Designing a minibinder against ApaG

The target is the bacterial Co2+/Mg2+ efflux protein ApaG: MQAQIKVTALPKYEPLHEVQGAQHVFSYTIIIENLSKETVQLRRRHWFIADGDIDDREVEGEGVIGEQPILEPGESFEYQSWSPMISEYGSMKGYYTFTTMNNETFKVEIPQFLLMPDYLLN

The starting design is an 87-residue helical minibinder: MTAEEIAEKLVERAESLDESSNPEPSEEEMELLREIAKEPPAAKLLFSLLKRRYKEAVEEGAPEEEIAFLRNAAKVLAVAIMENQNQ

Predicted structure:
């Protein structure tokens, strides 16, 4: 089951001016593709976040952005979110928990991606 | 309380700590952070204020307990913000 659900993570560094009360933030776009022949529903998310060298934290909750999408075979779901970071860099990884229409649960890995500012990409 | 008022309260608490202090936010302080996390613009502002003060404290060589408290408060808020991303 896990090999039939494809998760793509596209991080983006969004520098903001302090005058506007904002901080350097990282957004990310997640694309979830159901490549299987079964209908599944995303139920929960679980993140492991490394905030530079100073902090490791976990975030877990129901759904994503207030949704628990149902994906029929061949369907995709895309969403954008953001991660507050104390450090100038970090990483995220984790898993989603899905259910099938037969009430079986399974986890799908979110492969690690880096939260890296544009000035470090050169 | 506003983001600015919460930030001032937490910074004053951080500055009051010494080597014998526990640099973790109190339960009351954690509740303030969790409540403001339900309001995205205010939560973002508070996080930026805590992060700025944390960086200043590190650059100024403030006591370790002050630095740790600011980091721990920012951590609690960061988790609360991400947990409340249910829009």

Binder helices 3 and 4 lie against ApaG's strands and adjoining loops. Phe47 on helix 3 rests on target Pro84, Met85 and Ile86, while Met82 on helix 4 sits among target Ile49, Val59, Ser83 and Pro84. Every structure, gain and loss described here is a computational estimate, not a measurement. Each step makes substitutions in the baseline, the best binder so far.

1. Problem: Binder Leu45 and Arg52, on helix 3, have no steady target contact. What do p.Leu45His and p.Arg52Asn do to binding? Solution: They weaken predicted binding, so the starting design remains the baseline. His45 only grazes target Gln20, and Asn52 target Gly21 and Gln23. These faint contacts do not explain the loss.

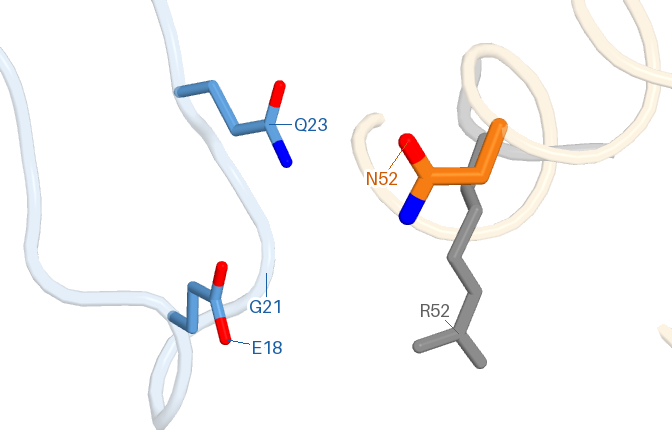
Substitution p.Arg52Asn, old side chain gray and new orange, with target Glu18, Gly21 and Gln23 in blue. Each close-up shows one of several predicted models, with close polar atoms joined by dashes; the text counts only contacts that most of the models share.

2. Problem: Binder Lys51 hydrogen-bonds to target Met85's backbone, Ala78 and Met82 touch target Pro84, and Glu83 skims the surface. How would p.Lys51Val, p.Ala78Trp, p.Met82Ile and p.Glu83His change the interaction? Solution: They are predicted to weaken it greatly. No reliable bound arrangement emerges. Valine cannot make lysine's side-chain hydrogen bond, and tryptophan may crowd alanine's space.

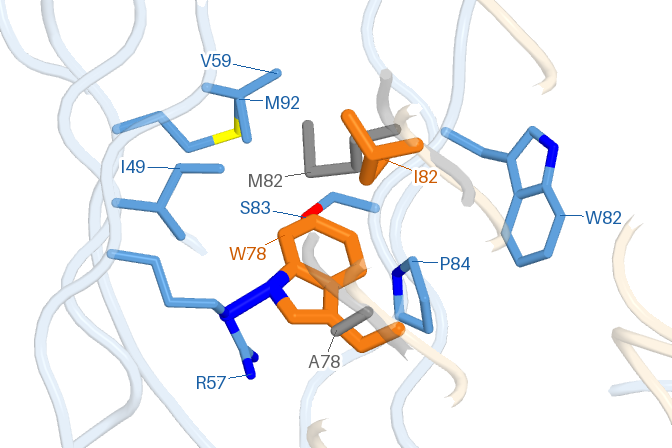
Substitutions p.Met82Ile and p.Ala78Trp with target Ile49, Arg57, Val59 and Pro84.

3. Problem: Binder Lys51 also leans on target Ile86, and Met82 on target Ile49 and Val59. Is p.Lys51Ile with p.Met82Trp a gain or a loss? Solution: Seemingly a large loss in predicted binding. The binder's placement becomes uncertain, perhaps because a hydrogen bond disappears while a rigid ring replaces flexible methionine.

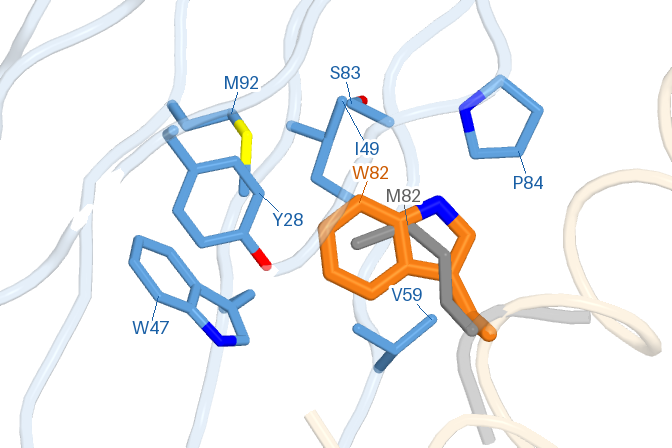
Substitution p.Met82Trp with target Trp47, Ile49, Val59 and Pro84.

4. Problem: Binder Lys51 bonds to target Met85, and Gln85, on helix 4, to target Ser81 and Trp82. Are p.Lys51Trp and p.Gln85Tyr bad news for binding? Solution: Yes, very bad news in the prediction. The complex cannot be modelled confidently. The aromatic rings probably cannot reproduce the flexible side chains' hydrogen bonds.

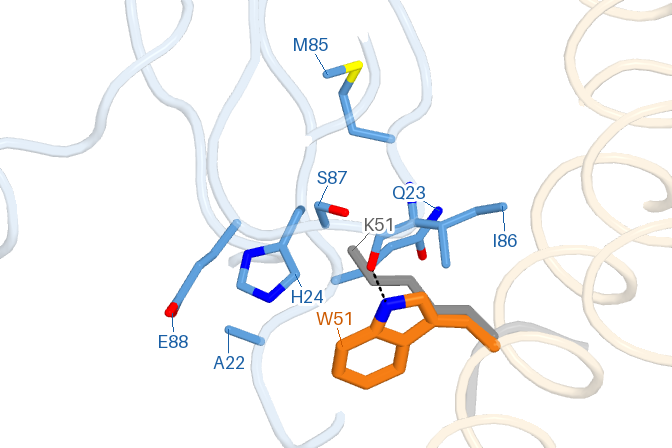
Substitution p.Lys51Trp with target His24, Met85 and Ile86.

5. Problem: Binder Lys44, on helix 3, lies against target Trp82, and Met82 against target Ile49 and Val59. Could p.Lys44Arg and p.Met82Phe boost affinity? Solution: No, they reduce predicted affinity. The binding geometry is uncertain. Arginine preserves the charge, so phenylalanine's shape is a plausible cause, though neither is tested alone.

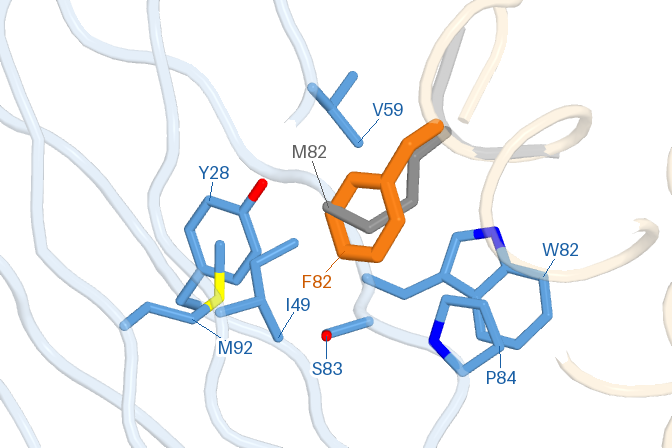
Substitution p.Met82Phe with target Ile49, Val59 and Pro84.

6. Problem: Binder Phe47 covers target Pro84 through Ile86, while Glu83, on helix 4, brushes target Arg45, Val59 and Glu60. Do p.Phe47Tyr and p.Glu83Arg tend to improve or spoil binding? Solution: They badly spoil modelled binding. No dependable placement results. The added hydroxyl may be costly to bury, and arginine may repel target Arg45.

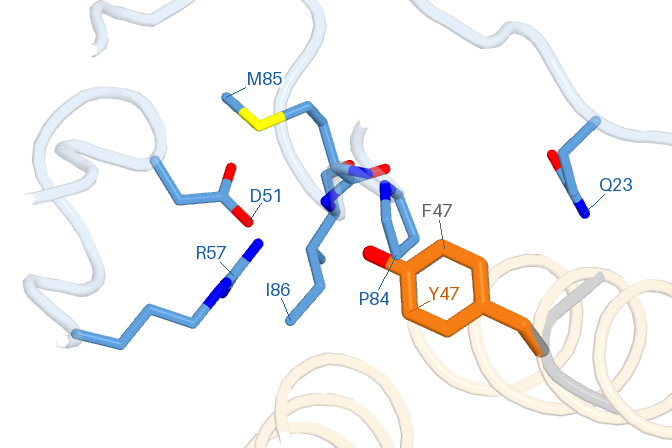
Substitution p.Phe47Tyr, overlaid on the baseline pose, with target Pro84, Met85 and Ile86.

7. Problem: Binder Lys44, Lys51 and Arg71 contact target Trp82, Met85 and Ile54 respectively, and Lys55 forms a salt bridge with target Glu88. What do p.Lys44Ser, p.Lys51Met, p.Lys55Tyr and p.Arg71Trp do to binding? Solution: They sharply weaken predicted binding. The new contacts cannot be assigned. Removing so much positive charge may suit this partly acidic surface poorly.

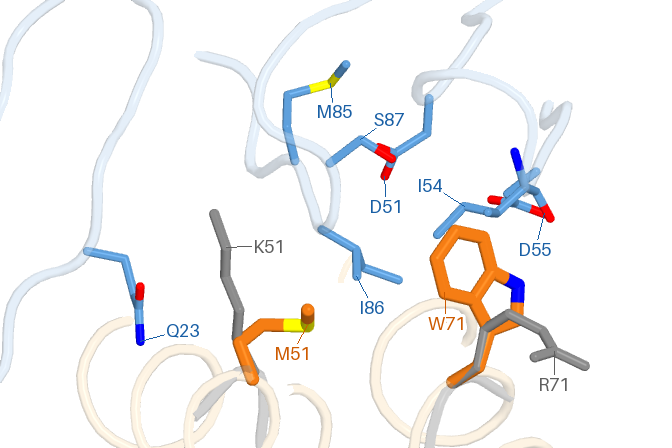
Substitutions p.Lys51Met and p.Arg71Trp, overlaid on the baseline pose, with target Ile54, Met85 and Ile86.

8. Problem: On binder helix 4, Arg71 touches target Ile54, and Lys75 forms a salt bridge with target Asp55. How would p.Arg71Lys and p.Lys75Arg change the interaction? Solution: They are predicted to strengthen it, and both enter the baseline. Lys71 adds a hydrogen bond to target Ile54's backbone. Arg75 keeps the bridge, meets target Arg57 and bonds to target Asp56's backbone. With charge unchanged, better hydrogen-bond geometry probably explains the pair's gain.

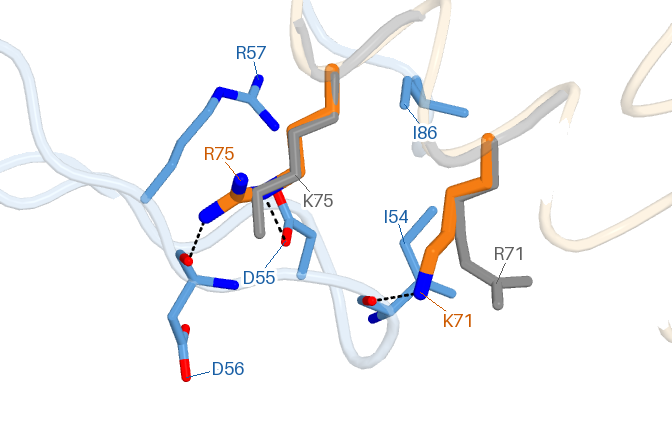
Substitutions p.Lys75Arg and p.Arg71Lys with target Ile54, Asp55, Asp56 and Arg57.

9. Problem: Binder Tyr54 rests on target Ile54 and Ile86, while Arg75, Ala78 and Gln85 meet target Asp55, Pro84 and Trp82 respectively. Is combining p.Tyr54Glu, p.Arg75His, p.Ala78Thr and p.Gln85Arg a gain or a loss? Solution: Seemingly a heavy loss in computed binding. No convincing complex forms, possibly because glutamate suits the isoleucines poorly and mostly neutral histidine gives up the salt bridge.

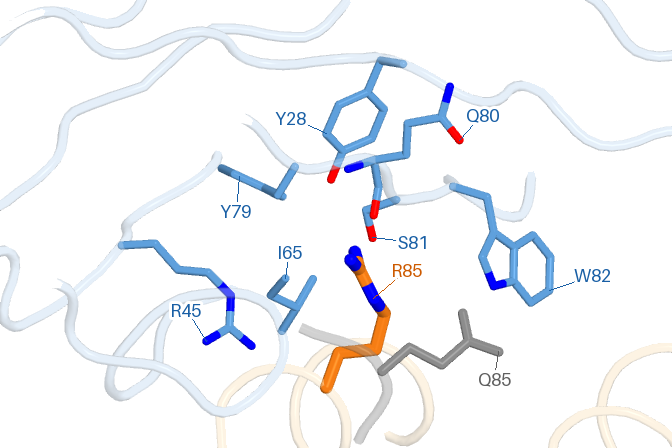
Substitution p.Gln85Arg, overlaid on the baseline pose, with target Arg45, Ser81 and Trp82.

10. Problem: Binder Lys51 and Lys71 bond to ApaG's backbone, Ile81 contacts target Trp82 and Pro84, and Glu83 is peripheral. Are p.Lys51Tyr, p.Lys71Met, p.Ile81Met and p.Glu83Asn bad news for binding? Solution: Yes, predicted binding falls steeply. The binder has no trustworthy placement, and losing both lysines' amino groups may contribute.

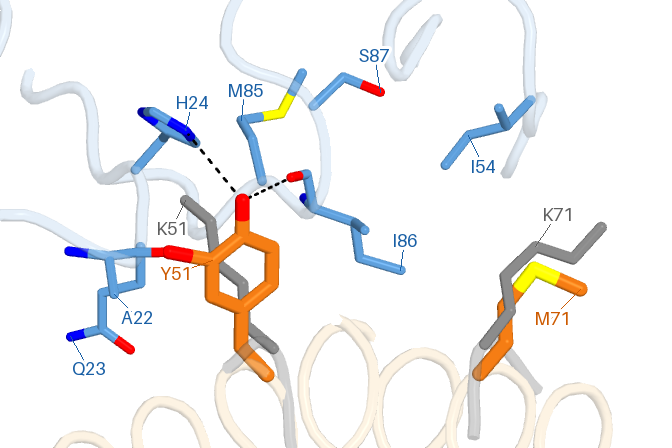
Substitutions p.Lys51Tyr and p.Lys71Met with target His24, Ile54, Met85 and Ile86.

11. Problem: Binder Lys44 meets target Trp82, Arg75 pairs with target Asp55, and Ser48 and Glu83 make glancing contacts. Could p.Lys44Glu, p.Ser48Arg, p.Arg75Pro and p.Glu83His boost affinity? Solution: No, expected affinity drops greatly. The bound arrangement is unresolved. Proline cannot keep the salt bridge and probably distorts helix 4.

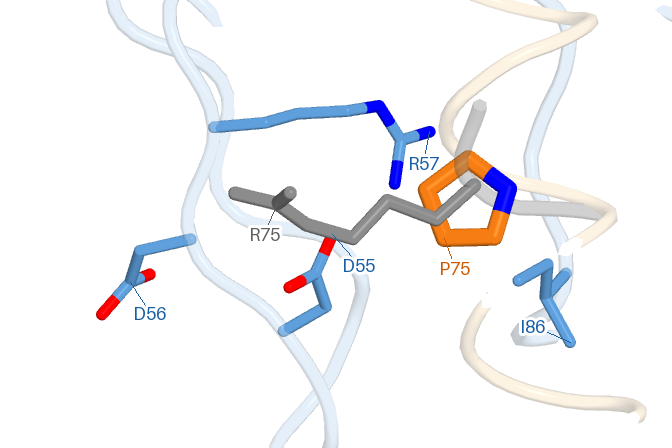
Substitution p.Arg75Pro, overlaid on the baseline pose, with target Asp55, Asp56 and Arg57.

12. Problem: On binder helix 3, Leu45 now grazes target Gly21, and Ser48 target Ala22 and Gln23. Do p.Leu45Tyr and p.Ser48His tend to improve or spoil binding? Solution: They spoil predicted binding. Tyr45 settles against target Gln20, while His48 only brushes the same target loop. The contacts leave the decline unexplained.

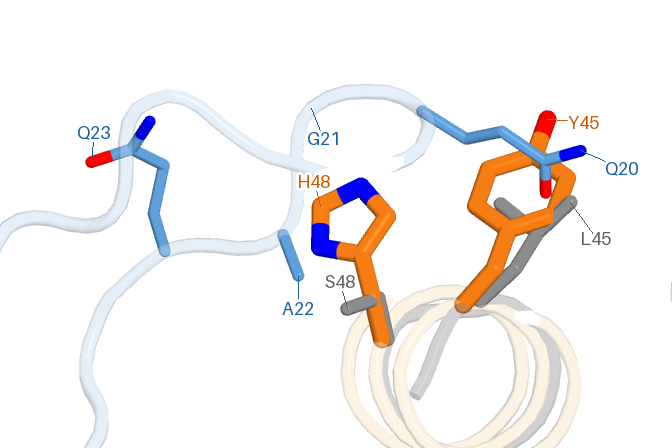
Substitutions p.Ser48His and p.Leu45Tyr with target Gln20, Gly21, Ala22 and Gln23.

13. Problem: Binder Ala37 (helix 2) and Pro40 (helix 3) lack steady contacts, Lys44 touches target Trp82, and Asn86, in the tail, skims target Ile65 and Gly66. What do p.Ala37Val, p.Pro40Leu, p.Lys44Leu and p.Asn86Gly do to binding? Solution: They greatly strengthen predicted binding, and all join the baseline. Leu40 takes over target Trp82, Leu44 grazes target Val19 and Val25, and Val37 has no steady contact. Gly86 bonds backbone to backbone with target Ile65. Binder Lys51 and Gln87 gain hydrogen bonds to target His24 and Arg45 respectively, and Ala78 meets target Arg57, although the bridge to target Glu88 and the bond to target Asp56 vanish. Nonpolar cover for the tryptophan and a more pliable tail may both help, but no substitution is isolated.

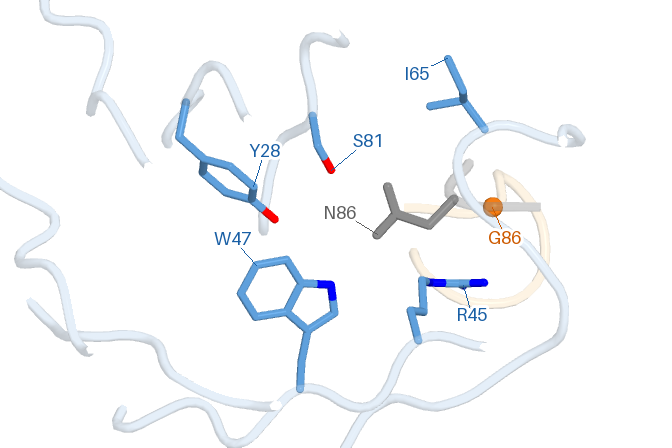
Substitution p.Asn86Gly with target Arg45, Ile65 and Ser81.

14. Problem: Binder Pro41 (helix 3) touches target Gln20, Lys55 skims target Ile86 and Glu88, Gln85 rests on target Trp82, and terminal Gln87 hydrogen-bonds to target Arg45, Ser81 and Trp82. How would p.Pro41Tyr, p.Lys55Tyr, p.Gln85Ile and p.Gln87Tyr change the interaction? Solution: They are predicted to weaken it severely. Tyr41 reaches target His17, Tyr55 bonds to target Ile86's backbone, and Ile85 stays on target Trp82. However, Tyr87 loses glutamine's hydrogen bonds and binder Lys51 releases target His24, which probably outweighs the additions.

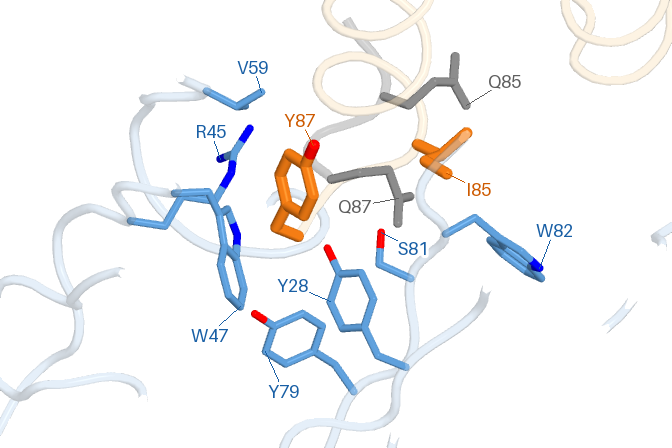
Substitutions p.Gln87Tyr and p.Gln85Ile with target Arg45, Ser81 and Trp82.

15. Problem: Binder Leu44 brushes target Val19 and Val25, while Phe47, Lys71 and Arg75 engage target Pro84, Ile54 and Asp55 respectively. Is combining p.Leu44Met, p.Phe47Lys, p.Lys71Gln and p.Arg75Gly a gain or a loss? Solution: Seemingly a major loss in modelled binding. The binder cannot be placed reliably. Plausibly, lysine brings charge onto a nonpolar patch, while glycine removes a salt bridge and loosens helix 4.

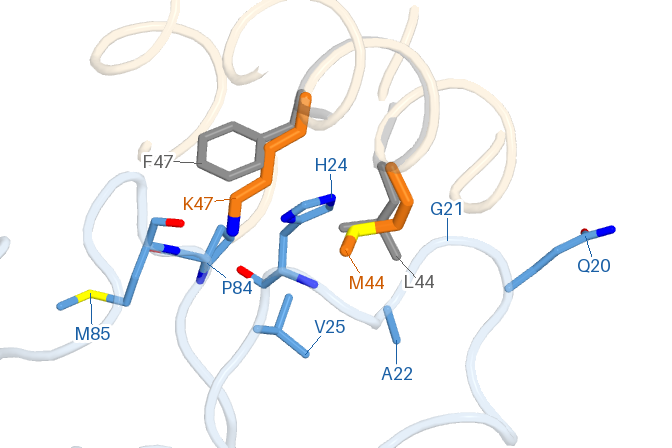
Substitutions p.Phe47Lys and p.Leu44Met, overlaid on the baseline pose, with target Val25, Pro84 and Met85.

16. Problem: Binder Glu39 (a loop) and Asn84 (helix 4) lack steady contacts, Lys55 skims target Ile86, and Met82 nestles against target Ile49 and Val59. Are p.Glu39Asn, p.Lys55His, p.Met82Glu and p.Asn84Arg bad news for binding? Solution: Yes, predicted binding declines. Asn39 and Arg84 remain unengaged, and His55 bonds to target Ile86's backbone. Glu82 pairs with target Arg57 and bonds to target Ser83 but leaves target Ile49. Burying that charge, and losing the tail's backbone bonds to target Ile65 and Arg45, may cost more than the new bonds repay.

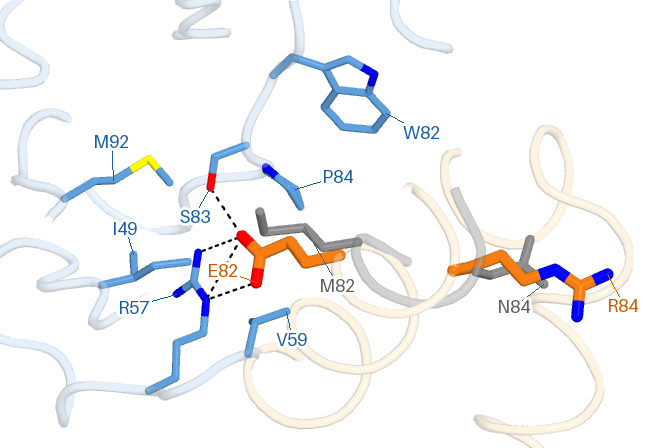
Substitutions p.Met82Glu and p.Asn84Arg with target Ile49, Arg57, Val59 and Ser83.

17. Problem: Binder Leu40, Arg75, Met82 and Gly86 contact target Trp82, Asp55, Ile49 and Ile65 respectively. Could p.Leu40Phe, p.Arg75Lys, p.Met82Glu and p.Gly86Asn boost affinity? Solution: No, they greatly reduce predicted affinity. Phe40 stays on target Trp82, and Glu82 again pairs with target Arg57. Lys75 loses the bridge to target Asp55, and Asn86 the bond to target Ile65. These reversions probably compound the loss of methionine's packing.

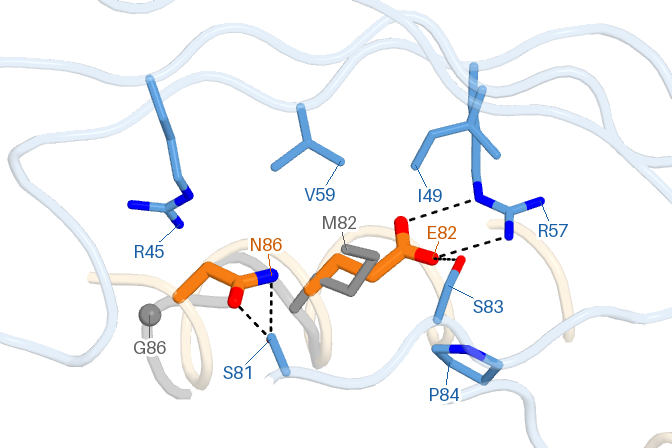
Substitutions p.Met82Glu and p.Gly86Asn with target Arg45, Ile49, Arg57 and Ser83.

The best design comes from step 13 and is predicted to bind far better than the start. It carries p.Ala37Val, p.Pro40Leu, p.Lys44Leu, p.Arg71Lys, p.Lys75Arg and p.Asn86Gly.

Its sequence is: MTAEEIAEKLVERAESLDESSNPEPSEEEMELLREIVKELPAALLLFSLLKRRYKEAVEEGAPEEEIAFLKNAARVLAVAIMENQGQ

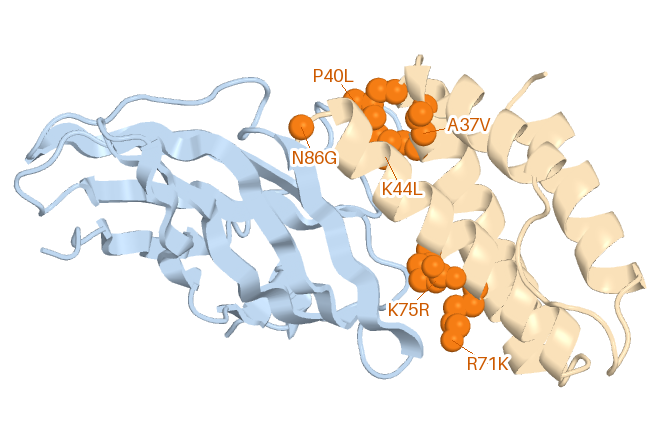
The final complex, with ApaG pale blue, the binder pale orange and side chains that differ from the start as orange spheres.

The predictions favor a nonpolar center on the binder: Phe47 over target Pro84 through Ile86, Tyr54 against target Ile54 and Ile86, flexible Met82 against target Ile49 and Val59, Leu40 and Ile81 on target Trp82, and small alanines at binder positions 74 and 78. Around it they favor long, positive hydrogen-bond donors, with Lys51 reaching target His24 and Met85, Lys71 reaching target Ile54, and Arg75 pairing with target Asp55. In the binder's tail they favor Gly86 beside target Ile65 and polar Gln87 bonded to target Arg45, Ser81 and Trp82.

Because substitutions always come in groups, the cautions are inferences. The predictions disfavor designs with hydrophobic or aromatic replacements for binder Lys51, branched, aromatic or acidic replacements for Met82, added polarity at Phe47, or helix breakers at position 75. A new contact at the edge seems a poor trade for central packing or established hydrogen bonds.